A tyrosine on a beta strand marked one end of the binding site on this target, a bacterial excinuclease ABC C subunit domain protein. From there the site ran across a patch of leucines to a helix with a largely polar face, and the binder was a nanobody (VHH) that spanned all three. Every structure and outcome here came from computational prediction, not measurement, and real binding may differ.

Target sequence: MYYTYVLESLASGRHYFGHTQNLEERLTRHNSGKVRSTKAFRPWRLIYYEEFATRSEAFQREQFFKTIEGRQWLKGRGIL

Starting nanobody: QVQLVETGGGLVQPGGSLRLSCTASGFTVSISSMNWVRQAPGKGLEWLSLISSDGGEISYADSVKGRFTISRDNAKNTLYLQMNSLQPDDTAVYFCARLFSISPRRSPVAESHWGQGTQVTVSS

Numbering runs sequentially along each chain, not by an antibody scheme. At the start, the nanobody's CDR3 loop lay along the strand, with Pro108 and Ala110 making backbone hydrogen bonds to target Tyr49 and Ile47, while its Phe100 covered the leucine patch. Ser33 in CDR1 hydrogen-bonded to target Glu24 on the helix, and Glu57 in CDR2 formed a salt bridge with target Lys34.

The first variant carried S112Q and was predicted to bind about as strongly as the starting design. Ser112 in CDR3 had only grazed target Arg45, and the longer glutamine rested against it. However, binder Ala110 lost its backbone bond and packing with target Ile47, so gain and loss may have cancelled. The start remained the working design.

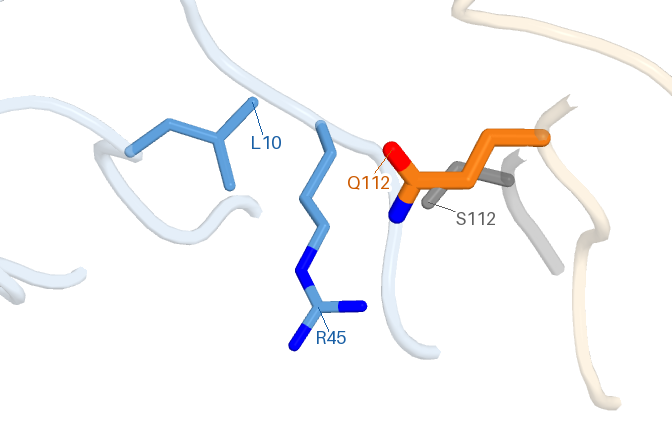
S112Q beside target Leu10 and Arg45, with the old side chain in gray, the new one in orange and target residues in blue. Only one of the repeated predictions is pictured each time, with dashes for its possible hydrogen bonds; the text follows the consensus of the predictions, so the two can differ.

S53R had no appreciable effect on predicted binding. An arginine at this CDR2 position could in principle pair with the negative charge of target Glu24, but it merely brushed that residue, as the serine had. Ser53 stayed.

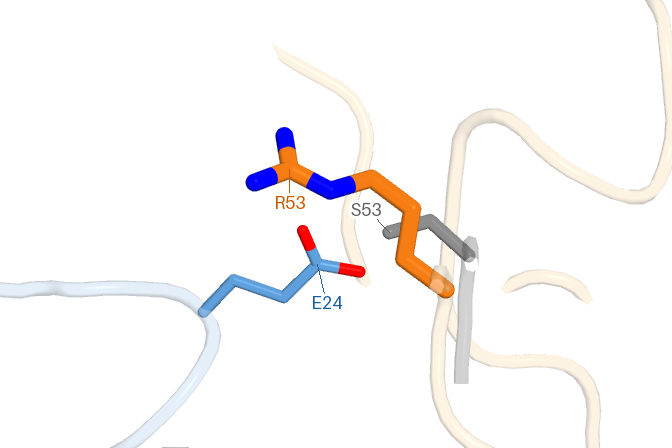
S53R, shown with target Glu24.

With F100I+P108G, the binder was expected to bind more tightly, and this became the working design. Ile100 met the same target residues as the phenylalanine: Leu23, Glu24, Leu27 and Leu46. Gly108 gave up proline's packing against target Tyr48 and Tyr49 but kept the backbone bond to Tyr49.

Elsewhere, new hydrogen bonds joined binder Leu99 to target Leu46, binder Arg105 to target Tyr49 and binder Glu57 to target Ser32, while binder Ser107 lost its bond to Tyr49. A less bulky, more flexible CDR3 may have settled better along the strand, though neither substitution could be credited alone.

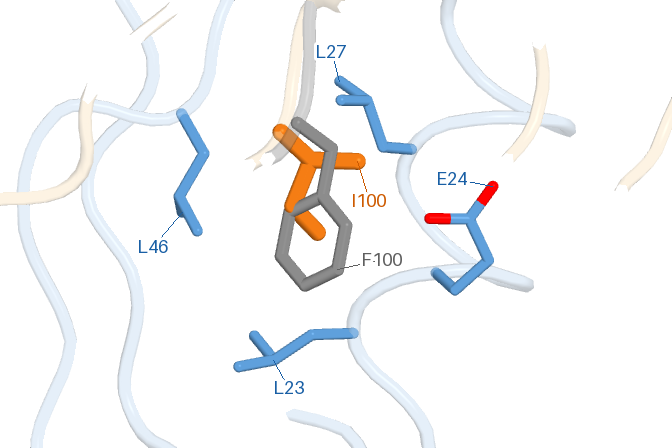
F100I among target Leu23, Glu24, Leu27 and Leu46.

Next came I102F+R106L, modelled as binding more weakly than the working design. In CDR3, Phe102 touched target Leu23 and Tyr49 just as isoleucine had. Leu106, however, lost arginine's packing and backbone bond with target Glu51, and neighbouring Arg105 let go of target Tyr49. A hydrophobic residue plausibly suited the acidic Glu51 less well, although the phenylalanine may also have contributed. Both were dropped.

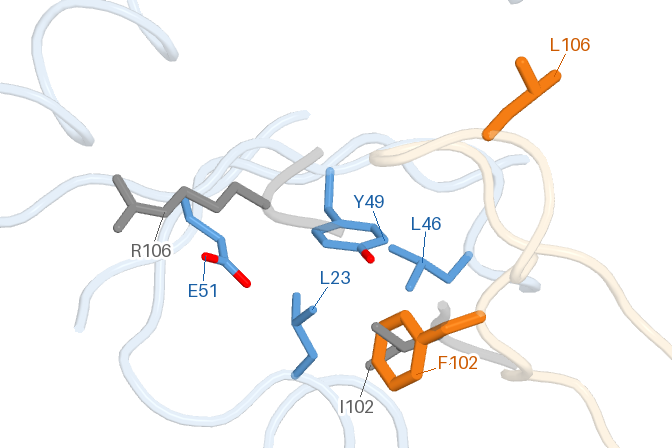
I102F+R106L with target Leu23, Leu46, Tyr49 and Glu51.

S32P weakened predicted binding and was set aside. Serine and proline at this CDR1 position both made only glancing contact with target Glu24, but binder Leu50 lost its contact with the target's own Ser32. Proline restricts the backbone and lacks an amide hydrogen, which may have disturbed how the loop sat against the helix.

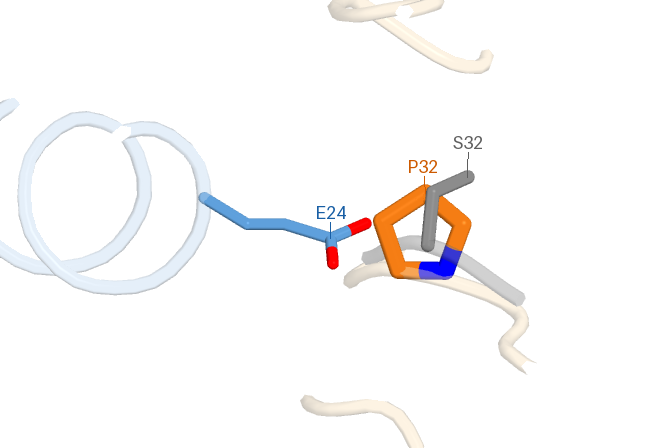
S32P near target Glu24.

With L99W, the nanobody was expected to bind less tightly. Leu99 in CDR3 lay against target Arg45 and bonded to the backbone of target Leu46. Tryptophan kept both interactions and also reached target Leu10, Pro43 and Trp44. The contacts did not explain the decline, but touching more of the target was evidently no guarantee of a better design. Leucine was retained.

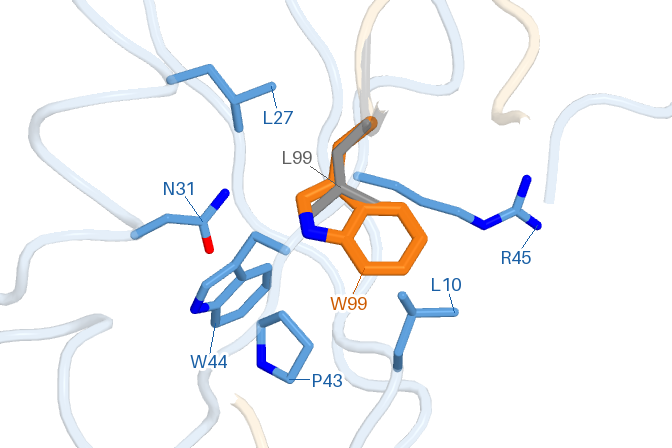
L99W amid target Leu10, Leu27, Asn31, Pro43, Trp44 and Arg45.

The variant L99V+G108S was predicted to bind far more weakly than the working design and was discarded. Its placement on the target was too uncertain to read contacts from. Both original residues had made backbone bonds to the strand, so a beta-branched valine or the loss of glycine's flexibility might have upset that pairing.

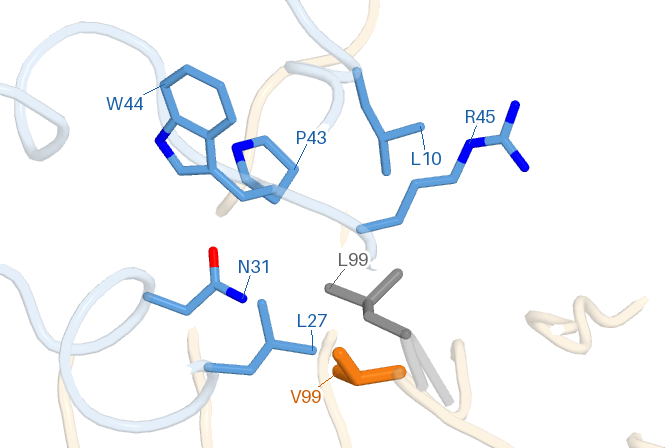
L99V with nearby target residues, including Pro43, Trp44 and Arg45.

S33T improved predicted binding and joined the working design. Threonine preserved serine's backbone and side-chain hydrogen bonds to target Glu24, added a bond to target Thr28 and nestled against both. Keeping the hydroxyl while adding a methyl group apparently suited these residues, one helical turn apart. The gain came even though binder Arg105 and Arg106 lost their backbone bonds to target Tyr49 and Glu51.

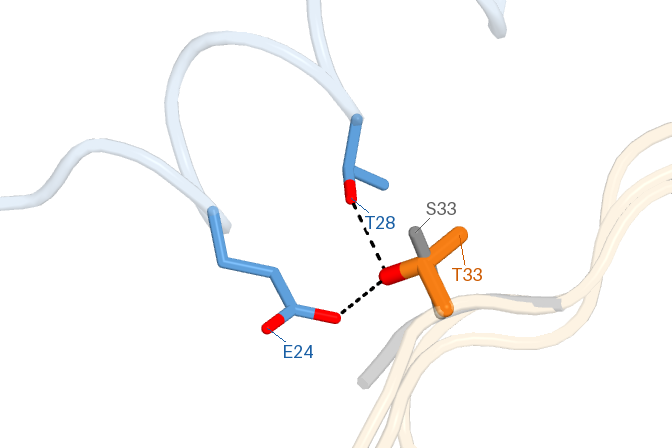
S33T next to target Glu24 and Thr28.

With S53G+G108V, binding was expected to be much weaker, and neither substitution was kept. Gly53 lost serine's faint contact with target Glu24, while Val108 held the backbone bond to target Tyr49 and added packing there. These small changes offered no clear explanation. Valine may have strained CDR3, or glycine may have loosened CDR2.

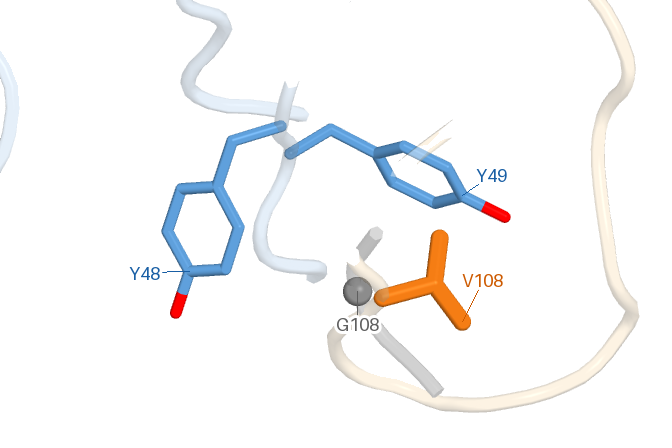
G108V alongside target Tyr48 and Tyr49.

L99H followed, and this binder was computed to bind far more weakly than the working design. No reliable bound arrangement emerged. Leucine could lie against the hydrocarbon stem of target Arg45, and a polar, rigid histidine was perhaps a poor substitute in that role. Leu99 stayed.

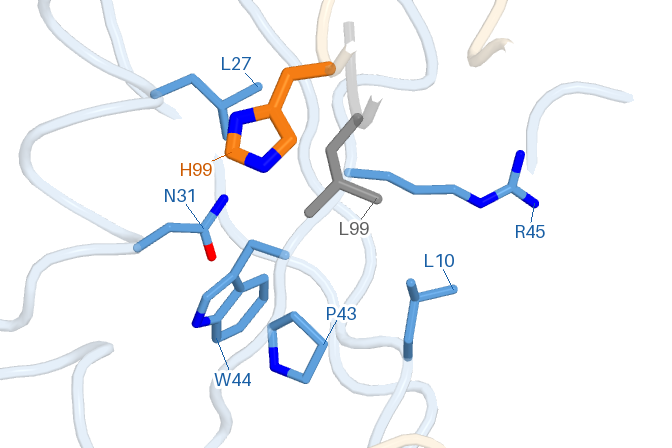
L99H in a view that includes target Leu10, Leu27 and Arg45.

T33H sharply weakened predicted binding, so threonine remained. Histidine kept the backbone bond to target Glu24 and a hydrogen bond to Thr28, but lost the side-chain bond to Glu24. Binder Leu50 also came away from target Asn31 and Ser32, and binder Glu57 lost its bond to that serine. The larger ring may have eased CDR2 off the helix, a cost that restored backbone bonds at binder Arg105 and Arg106 did not offset.

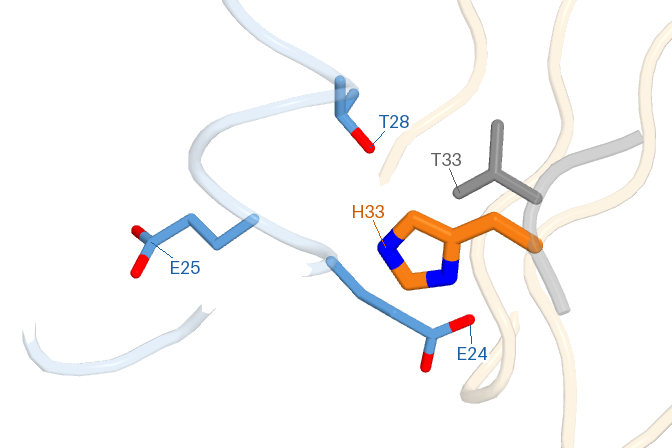
T33H facing target Glu24, Glu25 and Thr28.

With V109R, the binder was expected to hold on more tightly, and the substitution was carried forward. Val109 in CDR3 had only skimmed target Ile47, Tyr48 and Tyr49. Arginine reached the target's C-terminal loop, hydrogen-bonding to the backbone of Gly78 and leaning on Ile79. Its length and hydrogen-bond donors probably made that possible. Binder Ser103 also gained a bond to target Tyr49, and the backbone bonds from binder Arg105 and Arg106 returned.

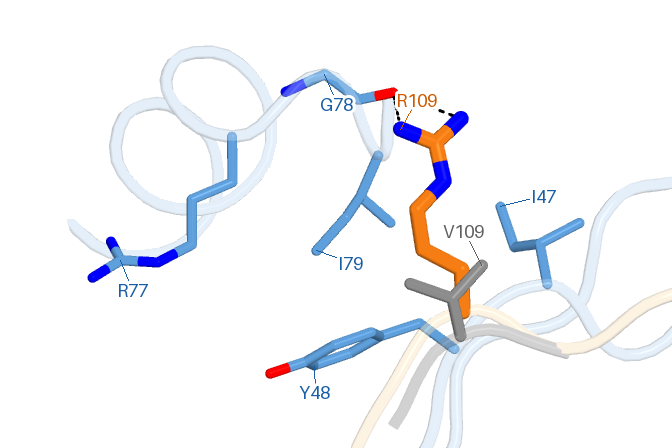
V109R with target Ile47, Tyr48, Arg77, Gly78 and Ile79.

A variant bearing L99E was predicted to bind far more weakly than the working design and was not adopted. Glutamate might seem a natural partner for target Arg45, yet the complex could no longer be modelled with confidence. Placing a charge where leucine had packed may have cost more in lost hydration than any salt bridge could repay.

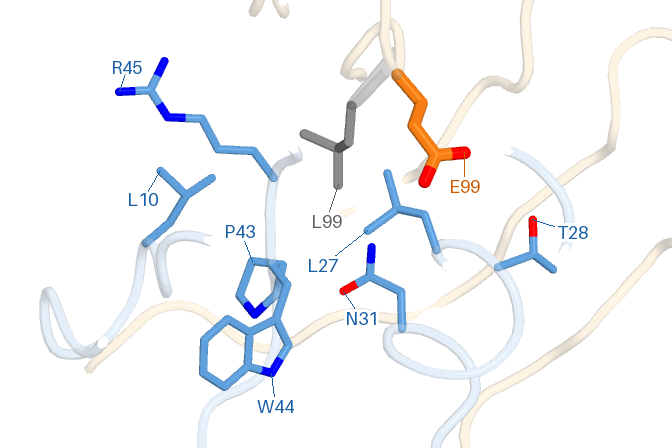
L99E surrounded by target residues including Leu27, Thr28, Asn31 and Arg45.

I100K+A110L greatly weakened predicted binding, left no dependable picture of the interface and was rejected. Lysine put a charge where Ile100 had met the target's leucine patch, and leucine added bulk where Ala110 had sat close against target Leu46 and Ile47. Either could have been responsible.

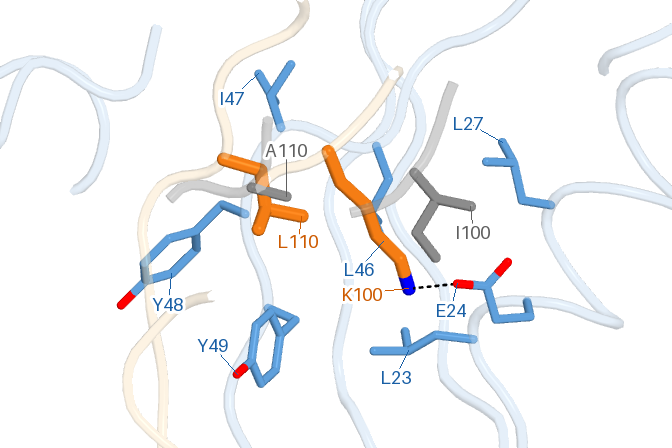
I100K+A110L with target Leu23, Glu24, Leu27 and Leu46 through Tyr49.

With S32A, the nanobody was expected to bind more tightly, and alanine entered the working design. Binder Ser32 had by now acquired a hydrogen bond to target Glu24, which alanine scarcely contacted. Binder Ile102 also lost touch with target Leu23, and binder Ser103 lost its bond to target Tyr49. The contacts therefore did not account for the improvement.

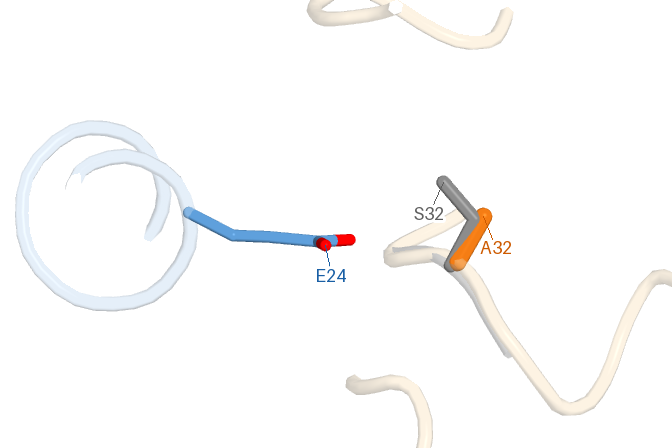
S32A beside target Glu24.

The pair T33R+R106N gave a binder predicted to bind far more weakly than the working design, and it was not kept. Its position on the target was unresolved. Arginine may have been too large for threonine's place by target Glu24 and Thr28, echoing histidine, but replacing Arg106 beside target Glu51 could also have mattered.

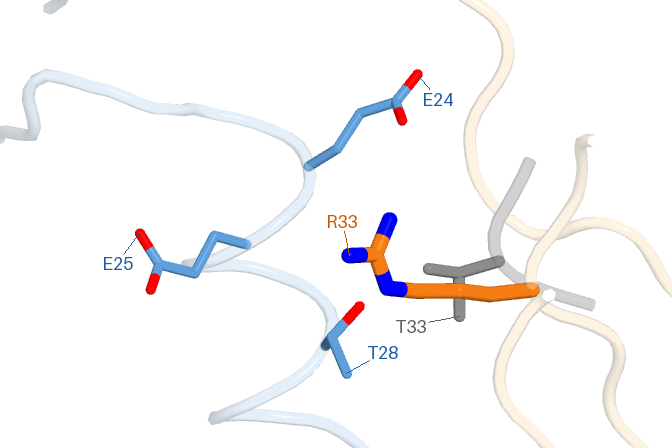
T33R with target Glu24, Glu25 and Thr28.

The best design overall was S32A+S33T+F100I+P108G+V109R. It was predicted to bind far better than the start, with a confidently modelled interface.

Final nanobody: QVQLVETGGGLVQPGGSLRLSCTASGFTVSIATMNWVRQAPGKGLEWLSLISSDGGEISYADSVKGRFTISRDNAKNTLYLQMNSLQPDDTAVYFCARLISISPRRSGRAESHWGQGTQVTVSS

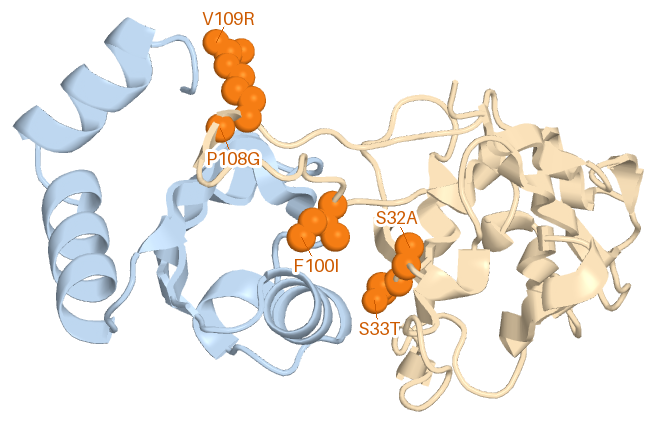
The whole final complex, with the target in pale blue, the binder in pale orange and side chains that differ from the start as orange spheres.

For this target, the predictions favored a CDR3 that paired with the strand through its backbone, with binder positions 99, 106, 108 and 110 bonding to target Leu46, Glu51, Tyr49 and Ile47, respectively. Position 99 did best with the medium-sized, aliphatic leucine. Hydrophobic Ile100 on the leucine patch and flexible Gly108 were favored as a pair, alongside a small Ala110, Arg106 by target Glu51 and a long Arg109 reaching the C-terminal loop.

Against the helix, the predictions preferred a compact, hydroxyl-bearing threonine at binder position 33, with alanine beside it. Binder Leu50 and Glu57 and framework residues Val37, Trp47 and Trp114 supplied further contacts but were never varied.

The clearest things to avoid were aromatic or acidic residues at 99, histidine at 33 and proline at 32. Arginine at 33, a charge at 100, the loss of Arg106, serine or valine at 108 and extra bulk at 110 also appeared in designs with poorer predictions, though only in combination with other substitutions.